# Side-chain changes in a minibinder against a halobacterial cupin

The target was a cupin domain-containing protein from Halobacteria.

Target sequence: MGTNTSSLGNFSRRTVLKAGAAASGAIALSASATADDEDETDVDEPDGFEVTVVAEHAPFPDEVAATFDVTYDDAEDPITVNLEDASTVVLAEAVWEEGARSGWHRHPGMSIVRMLEGEIDHTMEDDCVSRTYEAGDAWIDPGHIHKADSEDGAVASVTFLGIPDGEPATEWVEPVDC

Starting binder sequence: MSKHFKLKIKFFKASDSKDEDLIAFAKFFKELIESSFKEAGGDVEIDVEEDDEKDDDGKFEVTLDFDVYNDKKK

Predicted structure:
Amino acid sequence: MGTNTSSLGNFSRRTVLKAGAAASGAIALSASATADDEDETDVDEPDGFEVTVVAEHAPFPDEVAATFDVTYDDAEDPITVNLEDASTVVLAEAVWEEGARSGWHRHPGMSIVRMLEGEIDHTMEDDCVSRTYEAGDAWIDPGHIHKADSEDGAVASVTFLGIPDGEPATEWVEPVDC
Amino acid sequence: MSKHFKLKIKFFKASDSKDEDLIAFAKFFKELIESSFKEAGGDVEIDVEEDDEKDDDGKFEVTLDFDVYNDKKK
């Protein structure tokens, strides 16, 4: 076993972006047009942004309720999330192509994000403040309406908590006027 | 700059499950968070405190209190 570096570094960004975007994330959203597309013409559709589920865990045998308080470095007041059932964990990978926009969206629960490659600018409706996260950073997405954009591309590992079994992790909404 | 955060989580049983099951879930989740932040070999520093107690109704709860610093803290 010679070296591990060459196989890991070369594959992760470009090949995964093309394969993941075509195969699961974008196709799944497009194929799920069971909702009336006319009603969703105002939603802030993603461009170059894909999320792929990597692993789901079976629900914990009994419901677990949770309260989350997250306080960001530049704020004094926490953002509070209350979940009636936080027993479901979903592991996913998020990929931004160069120039990608996630579109404004929300999640049923909170997620923990670990930036693996590149950087993003994250903006929440709560305060309309743009925060930059780069490879090596971790942050918390409380699941309120937000967006994340990347000029040069990025990859993140996302751990969702509180996504109902069999339900989508993401709901796109109309653009927020910051 | 905006690269430090605190995360306080309280878990409650929503049913008649055992206290041990809630504790096991909380420890699993704690390890998942710690692993997620350290997986890439990054310099994320995590301080976590775990506390178990019963509320006024006798229901068991577990609190995890995380203080997370990303690599470029000053």

Every structure here was predicted, and every effect was computed from the modelled interface rather than measured.

## The binder's first strand, loops and position 70

The first mutant changed K to R at position 3, S to T at position 17 and G to S at position 41. It ranked better and became the running best. Binder K3 had formed salt bridges with target E134 and D137; R3 kept the latter and added a backbone hydrogen bond to target D73. T17 only grazed target D62, where serine had packed, and position 41 stayed off the interface. The pose also shifted, so no single change could be credited.

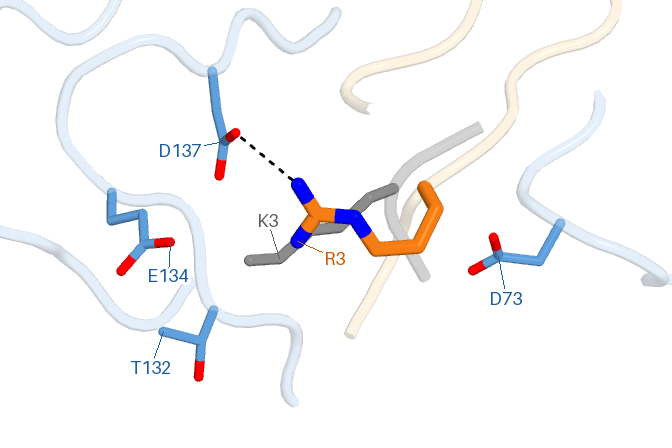
K to R at position 3, with the old side chain gray, the new one orange, and target D73, T132, E134 and D137 blue. These views use one predicted model apiece and draw its polar contacts as dashes; the description keeps to bonds found in a majority of the models.

Next came D to Y at position 16, K to T at position 18 and N to F at position 70, a predicted loss. Binder N70 had rested on target D137 and hydrogen-bonded to the backbone of A138. Phenylalanine's side chain cannot make that bond and only skimmed both residues, which may have contributed. In the shifted pose, binder Y16 scarcely reached the target and T18 made no lasting contact.

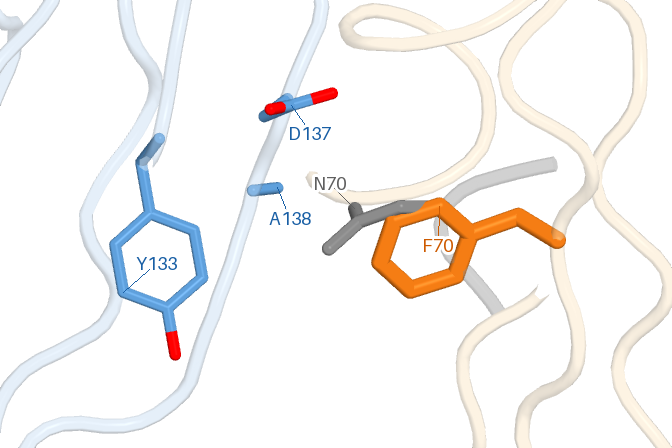
N to F at position 70, with target Y133, D137 and A138.

Changing K to N at position 8 left the ranking about level, and lysine was kept. Either residue paired with target D69 backbone to backbone. Such strand pairing uses no side-chain atoms, which probably explains the tolerance.

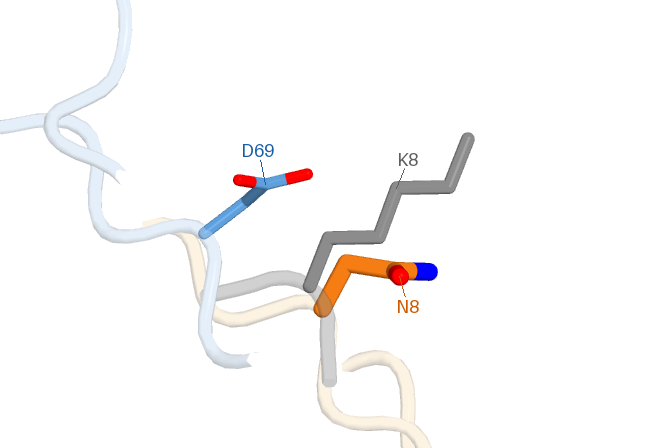
K to N at position 8, with target D69.

A mutant combining D to S at position 21, I to V at position 33, Y to T at position 69 and N to K at position 70 ranked far lower. The shorter binder V33 lost isoleucine's contact with target I112, and K70 traded the hydrogen bond to target A138 for a salt bridge with D137. Binder S21 gained a hydrogen bond to target D62, while position 69 remained out of contact. Lost helix packing was a plausible cause, although the binder's N-terminus also shed contacts.

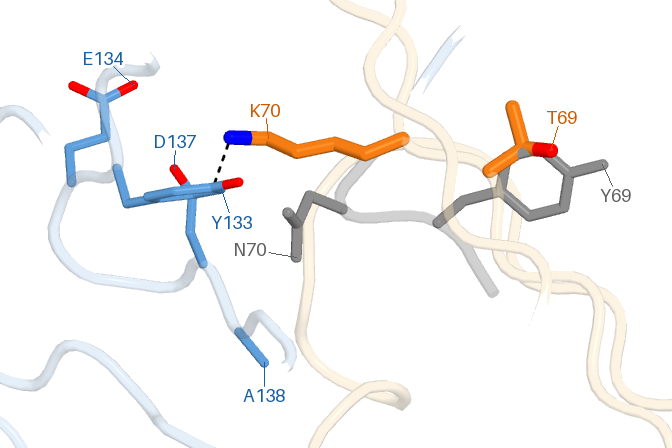
N to K at position 70 and Y to T at position 69, with target Y133, E134, D137 and A138.

## The nonpolar face of the strand and helix

The next mutant carried F to L at position 5, I to A at position 9, D to N at position 16 and N to K at position 70. It gave a predicted gain, and all these changes entered the running best. Binder F5 had lain against target Y72, Y133, W139 and I140, whereas leucine sat against V70, Y72 and I140. Binder A9 still touched target F68, and binder L7 and F29 now reached target F68 and M110, respectively. Smaller strand residues may have let their neighbours settle closer.

Binder N16 had no stable contact, and K70 again bridged to target D137. Since that lysine had also appeared in a large loss, its own contribution remained unclear.

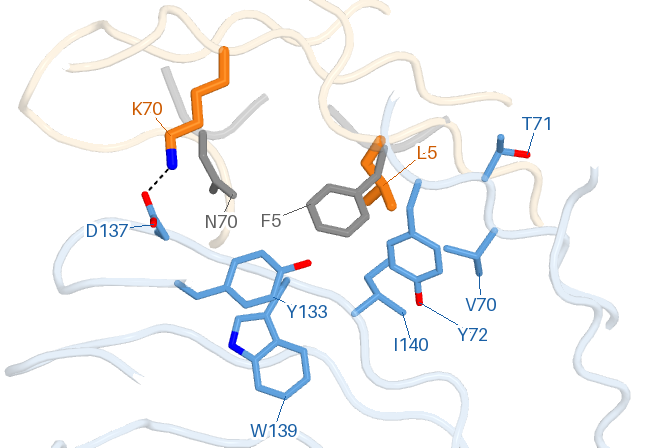
F to L at position 5 and N to K at position 70, with target V70, Y72, Y133, D137, W139 and I140.

With L to M at position 5, the ranking hardly moved, so leucine stayed. Methionine retained the contacts with target V70 and I140 but not Y72, suggesting that another flexible nonpolar side chain could serve here.

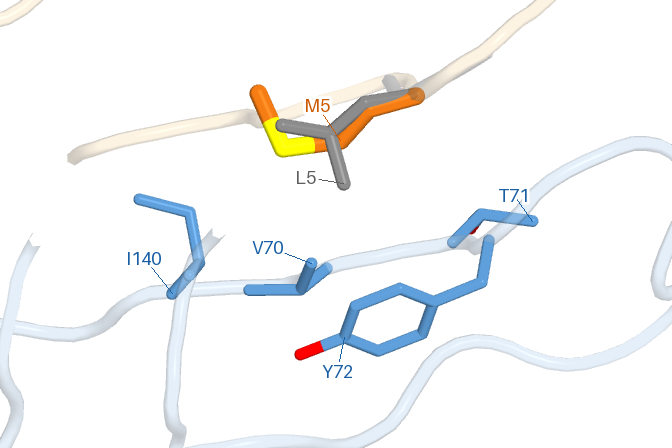
L to M at position 5, with target V70, T71, Y72 and I140.

Together, L to N at position 22, F to M at position 37 and K to Y at position 73 ranked worse. Binder M37 covered target A138, W139 and I140 as phenylalanine had, position 22 still just brushed target V64, and position 73 stayed free. These contacts did not explain the loss, though nearby binder A14 and T17 let go of target E63.

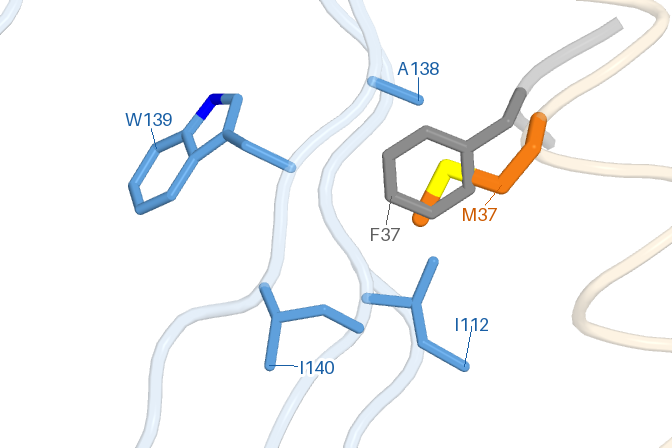
F to M at position 37, with target I112, A138, W139 and I140.

Another mutant changed L to I at position 7, F to L at position 11, F to W at position 12 and F to M at position 29. It ranked lower than the running best. Binder positions 7 and 11 both lost target F68, position 11 also lost V64, and position 29 lost M110. W12 gained a contact with target T67, but that apparently could not offset thinner coverage of the nonpolar surface.

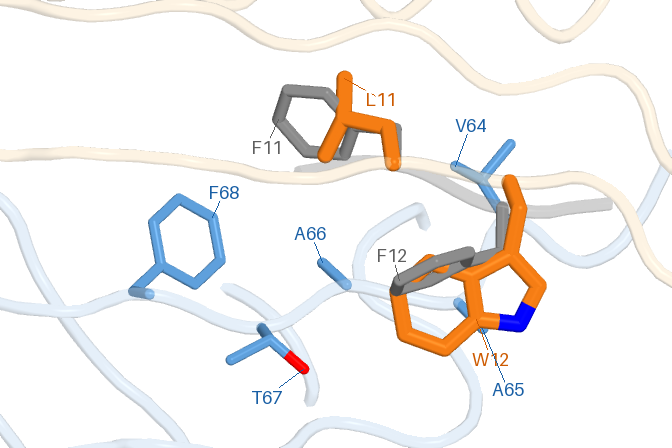
F to W at position 12 and F to L at position 11, with target V64 through F68.

Combining L to I at position 5, A to H at position 9, F to W at position 12 and S to I at position 36 produced a large predicted loss. The old residues had contacted target V70, F68, A65 and R114, respectively, among others. The mutant could not be placed reliably on the target, leaving no new contacts to interpret.

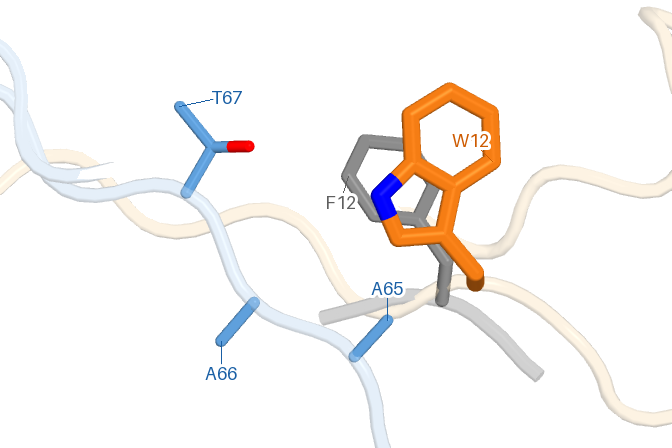
F to W at position 12, with target A65, A66 and T67.

The mutant with L to D at position 5, F to V at position 11, L to I at position 32 and E to Q at position 39 ranked far worse. Binder D5 lost target V70 and I140 and, despite a hydrogen bond to the backbone of target D73, put its negative charge near that residue's own. V11 kept little of phenylalanine's packing, I32 lost target T159, and Q39 lost already faint contacts. Charge repulsion and reduced nonpolar burial were both plausible costs.

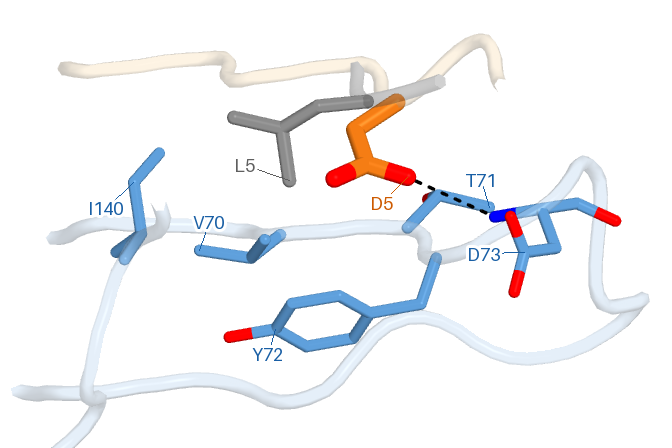
L to D at position 5, with target V70, Y72, D73 and I140.

Then came L to R at position 5, A to I at position 9, F to H at position 29 and K to R at position 70, which ranked far lower. Binder R5 gave up leucine's packing, H29 kept target L161 but lost F68 and M110, and R70 lacked the salt bridge to target D137. I9 still met target F68. Polar groups are costly to bury without partners, so positions 5 and 29 were likely contributors.

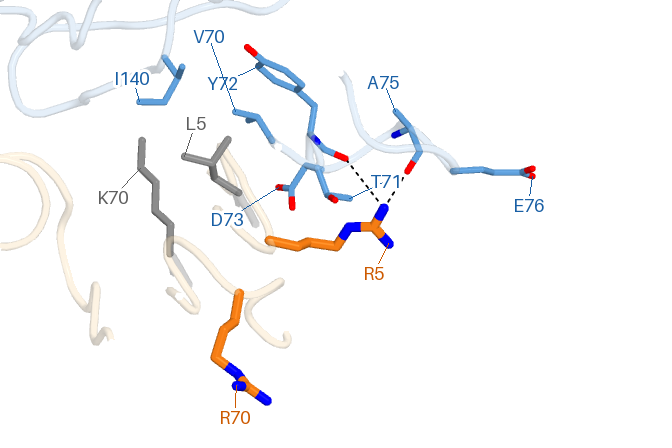
L to R at position 5 and K to R at position 70, with target V70, Y72, D73 and I140.

Changing R to E at position 3, A to Q at position 9 and K to A at position 73 brought a large predicted loss. Binder E3 made a backbone hydrogen bond to target D73, which arginine had only grazed, and A73 remained uninvolved. Q9 still touched target F68, but binder F29 lost target M110. Glutamine may have crowded that nonpolar patch, and glutamate may have suited its acidic surroundings poorly.

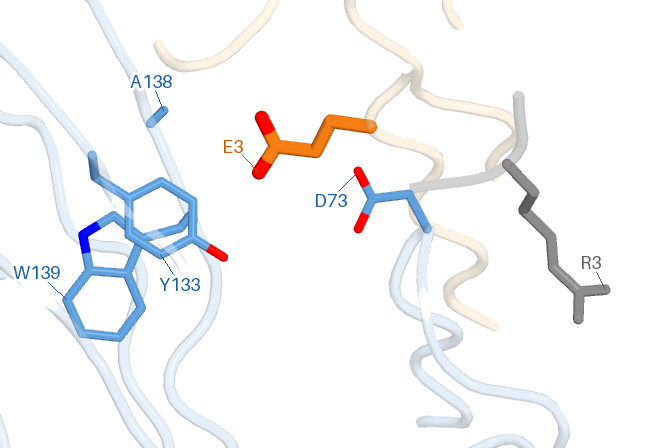
R to E at position 3, with the old binder overlaid on the new pose beside target D73, Y133, A138 and W139.

A further mutant joined R to I at position 3, A to L at position 9, F to Y at position 28 and L to K at position 32. It ranked far worse. Binder K32 abandoned target I112 and T159, Y28 lost target V89, and I3 had no lasting contact. L9 touched target F68, while binder F11 lost that residue and F29 lost target M110. Every mutant that enlarged A9 had ranked far lower, consistent with crowding, although each carried other changes.

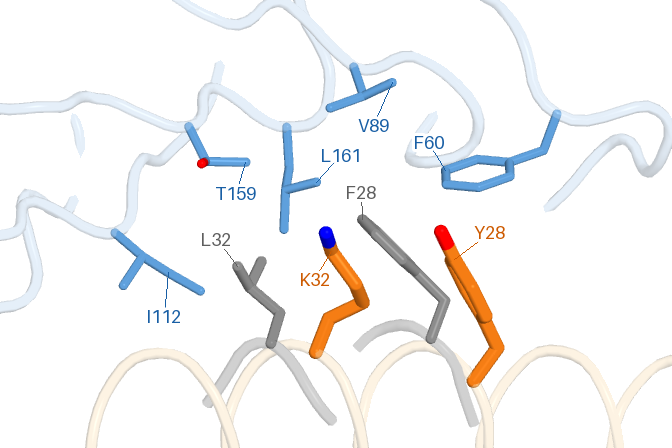
F to Y at position 28 and L to K at position 32, with target F60, V89, I112, T159 and L161.

## The binder's termini

On its own, H to I at position 4 ranked higher and became the running best. Both residues paired with target D73 through the backbone, and binder L7 and I33 lost their contacts with target I140 and I112, so the contacts did not explain the gain. One possibility was that beta-branched isoleucine favored the strand conformation needed for pairing.

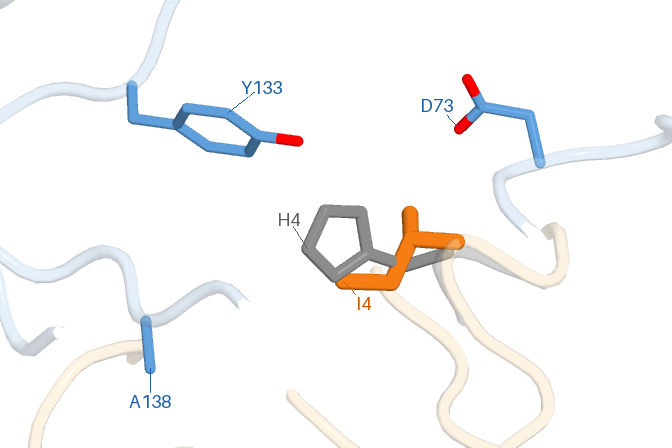
H to I at position 4, with target D73, Y133 and A138.

Changing K to Y at position 72 made no appreciable difference to the ranking and was not kept. Neither residue in this binder loop engaged the target consistently.

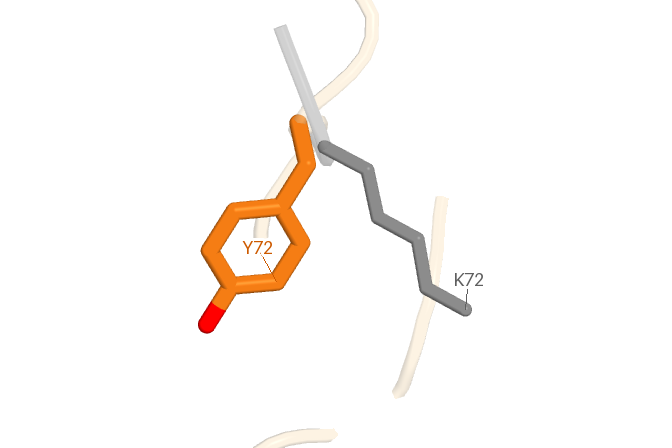
K to Y at position 72, with no target residue near enough to draw.

## The whole interface

The overall best was the mutant that introduced I4, which also carried R3, L5, A9, N16, T17, S41 and K70. It ranked far better than the starting binder, with a confidently predicted interface.

Final binder sequence: MSRILKLKAKFFKASNTKDEDLIAFAKFFKELIESSFKEASGDVEIDVEEDDEKDDDGKFEVTLDFDVYKDKKK

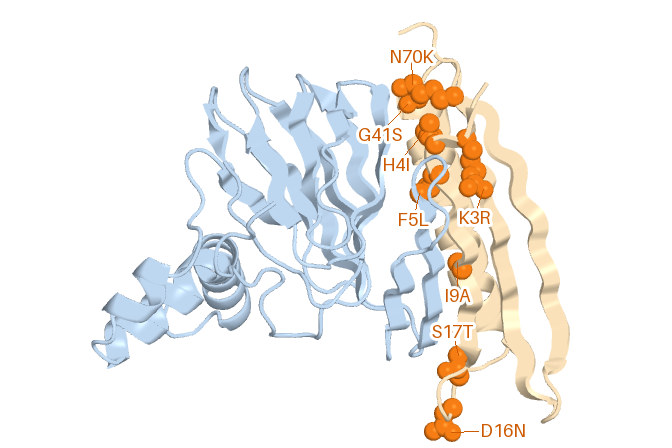
The final complex, with the target pale blue, the binder pale orange, and side chains that differ from the start as orange spheres.

The predictions favored a binder strand whose positions 4, 6, 8, 10 and 12 paired with the backbone of target D73, T71, D69, T67 and A65. Isoleucine was preferred over histidine at position 4, while position 8 accepted lysine or asparagine. The intervening side chains were best kept nonpolar: leucine or methionine at 5 against target I140, and L7, a small A9 and an aromatic F11 around target F68.

On the binder's helix, the favored design placed F25 and F28 against target F60, F29 against F68, M110 and L161, L32 against I112 and T159, and F37 against A138 through I140. Binder E39 and K70 added salt bridges to target R114 and D137.

The predictions disfavored charge at binder positions 5 and 32, bulk at 9, and smaller or more polar residues at 11 and 29. Because those changes came in combinations, each warning remained an inference.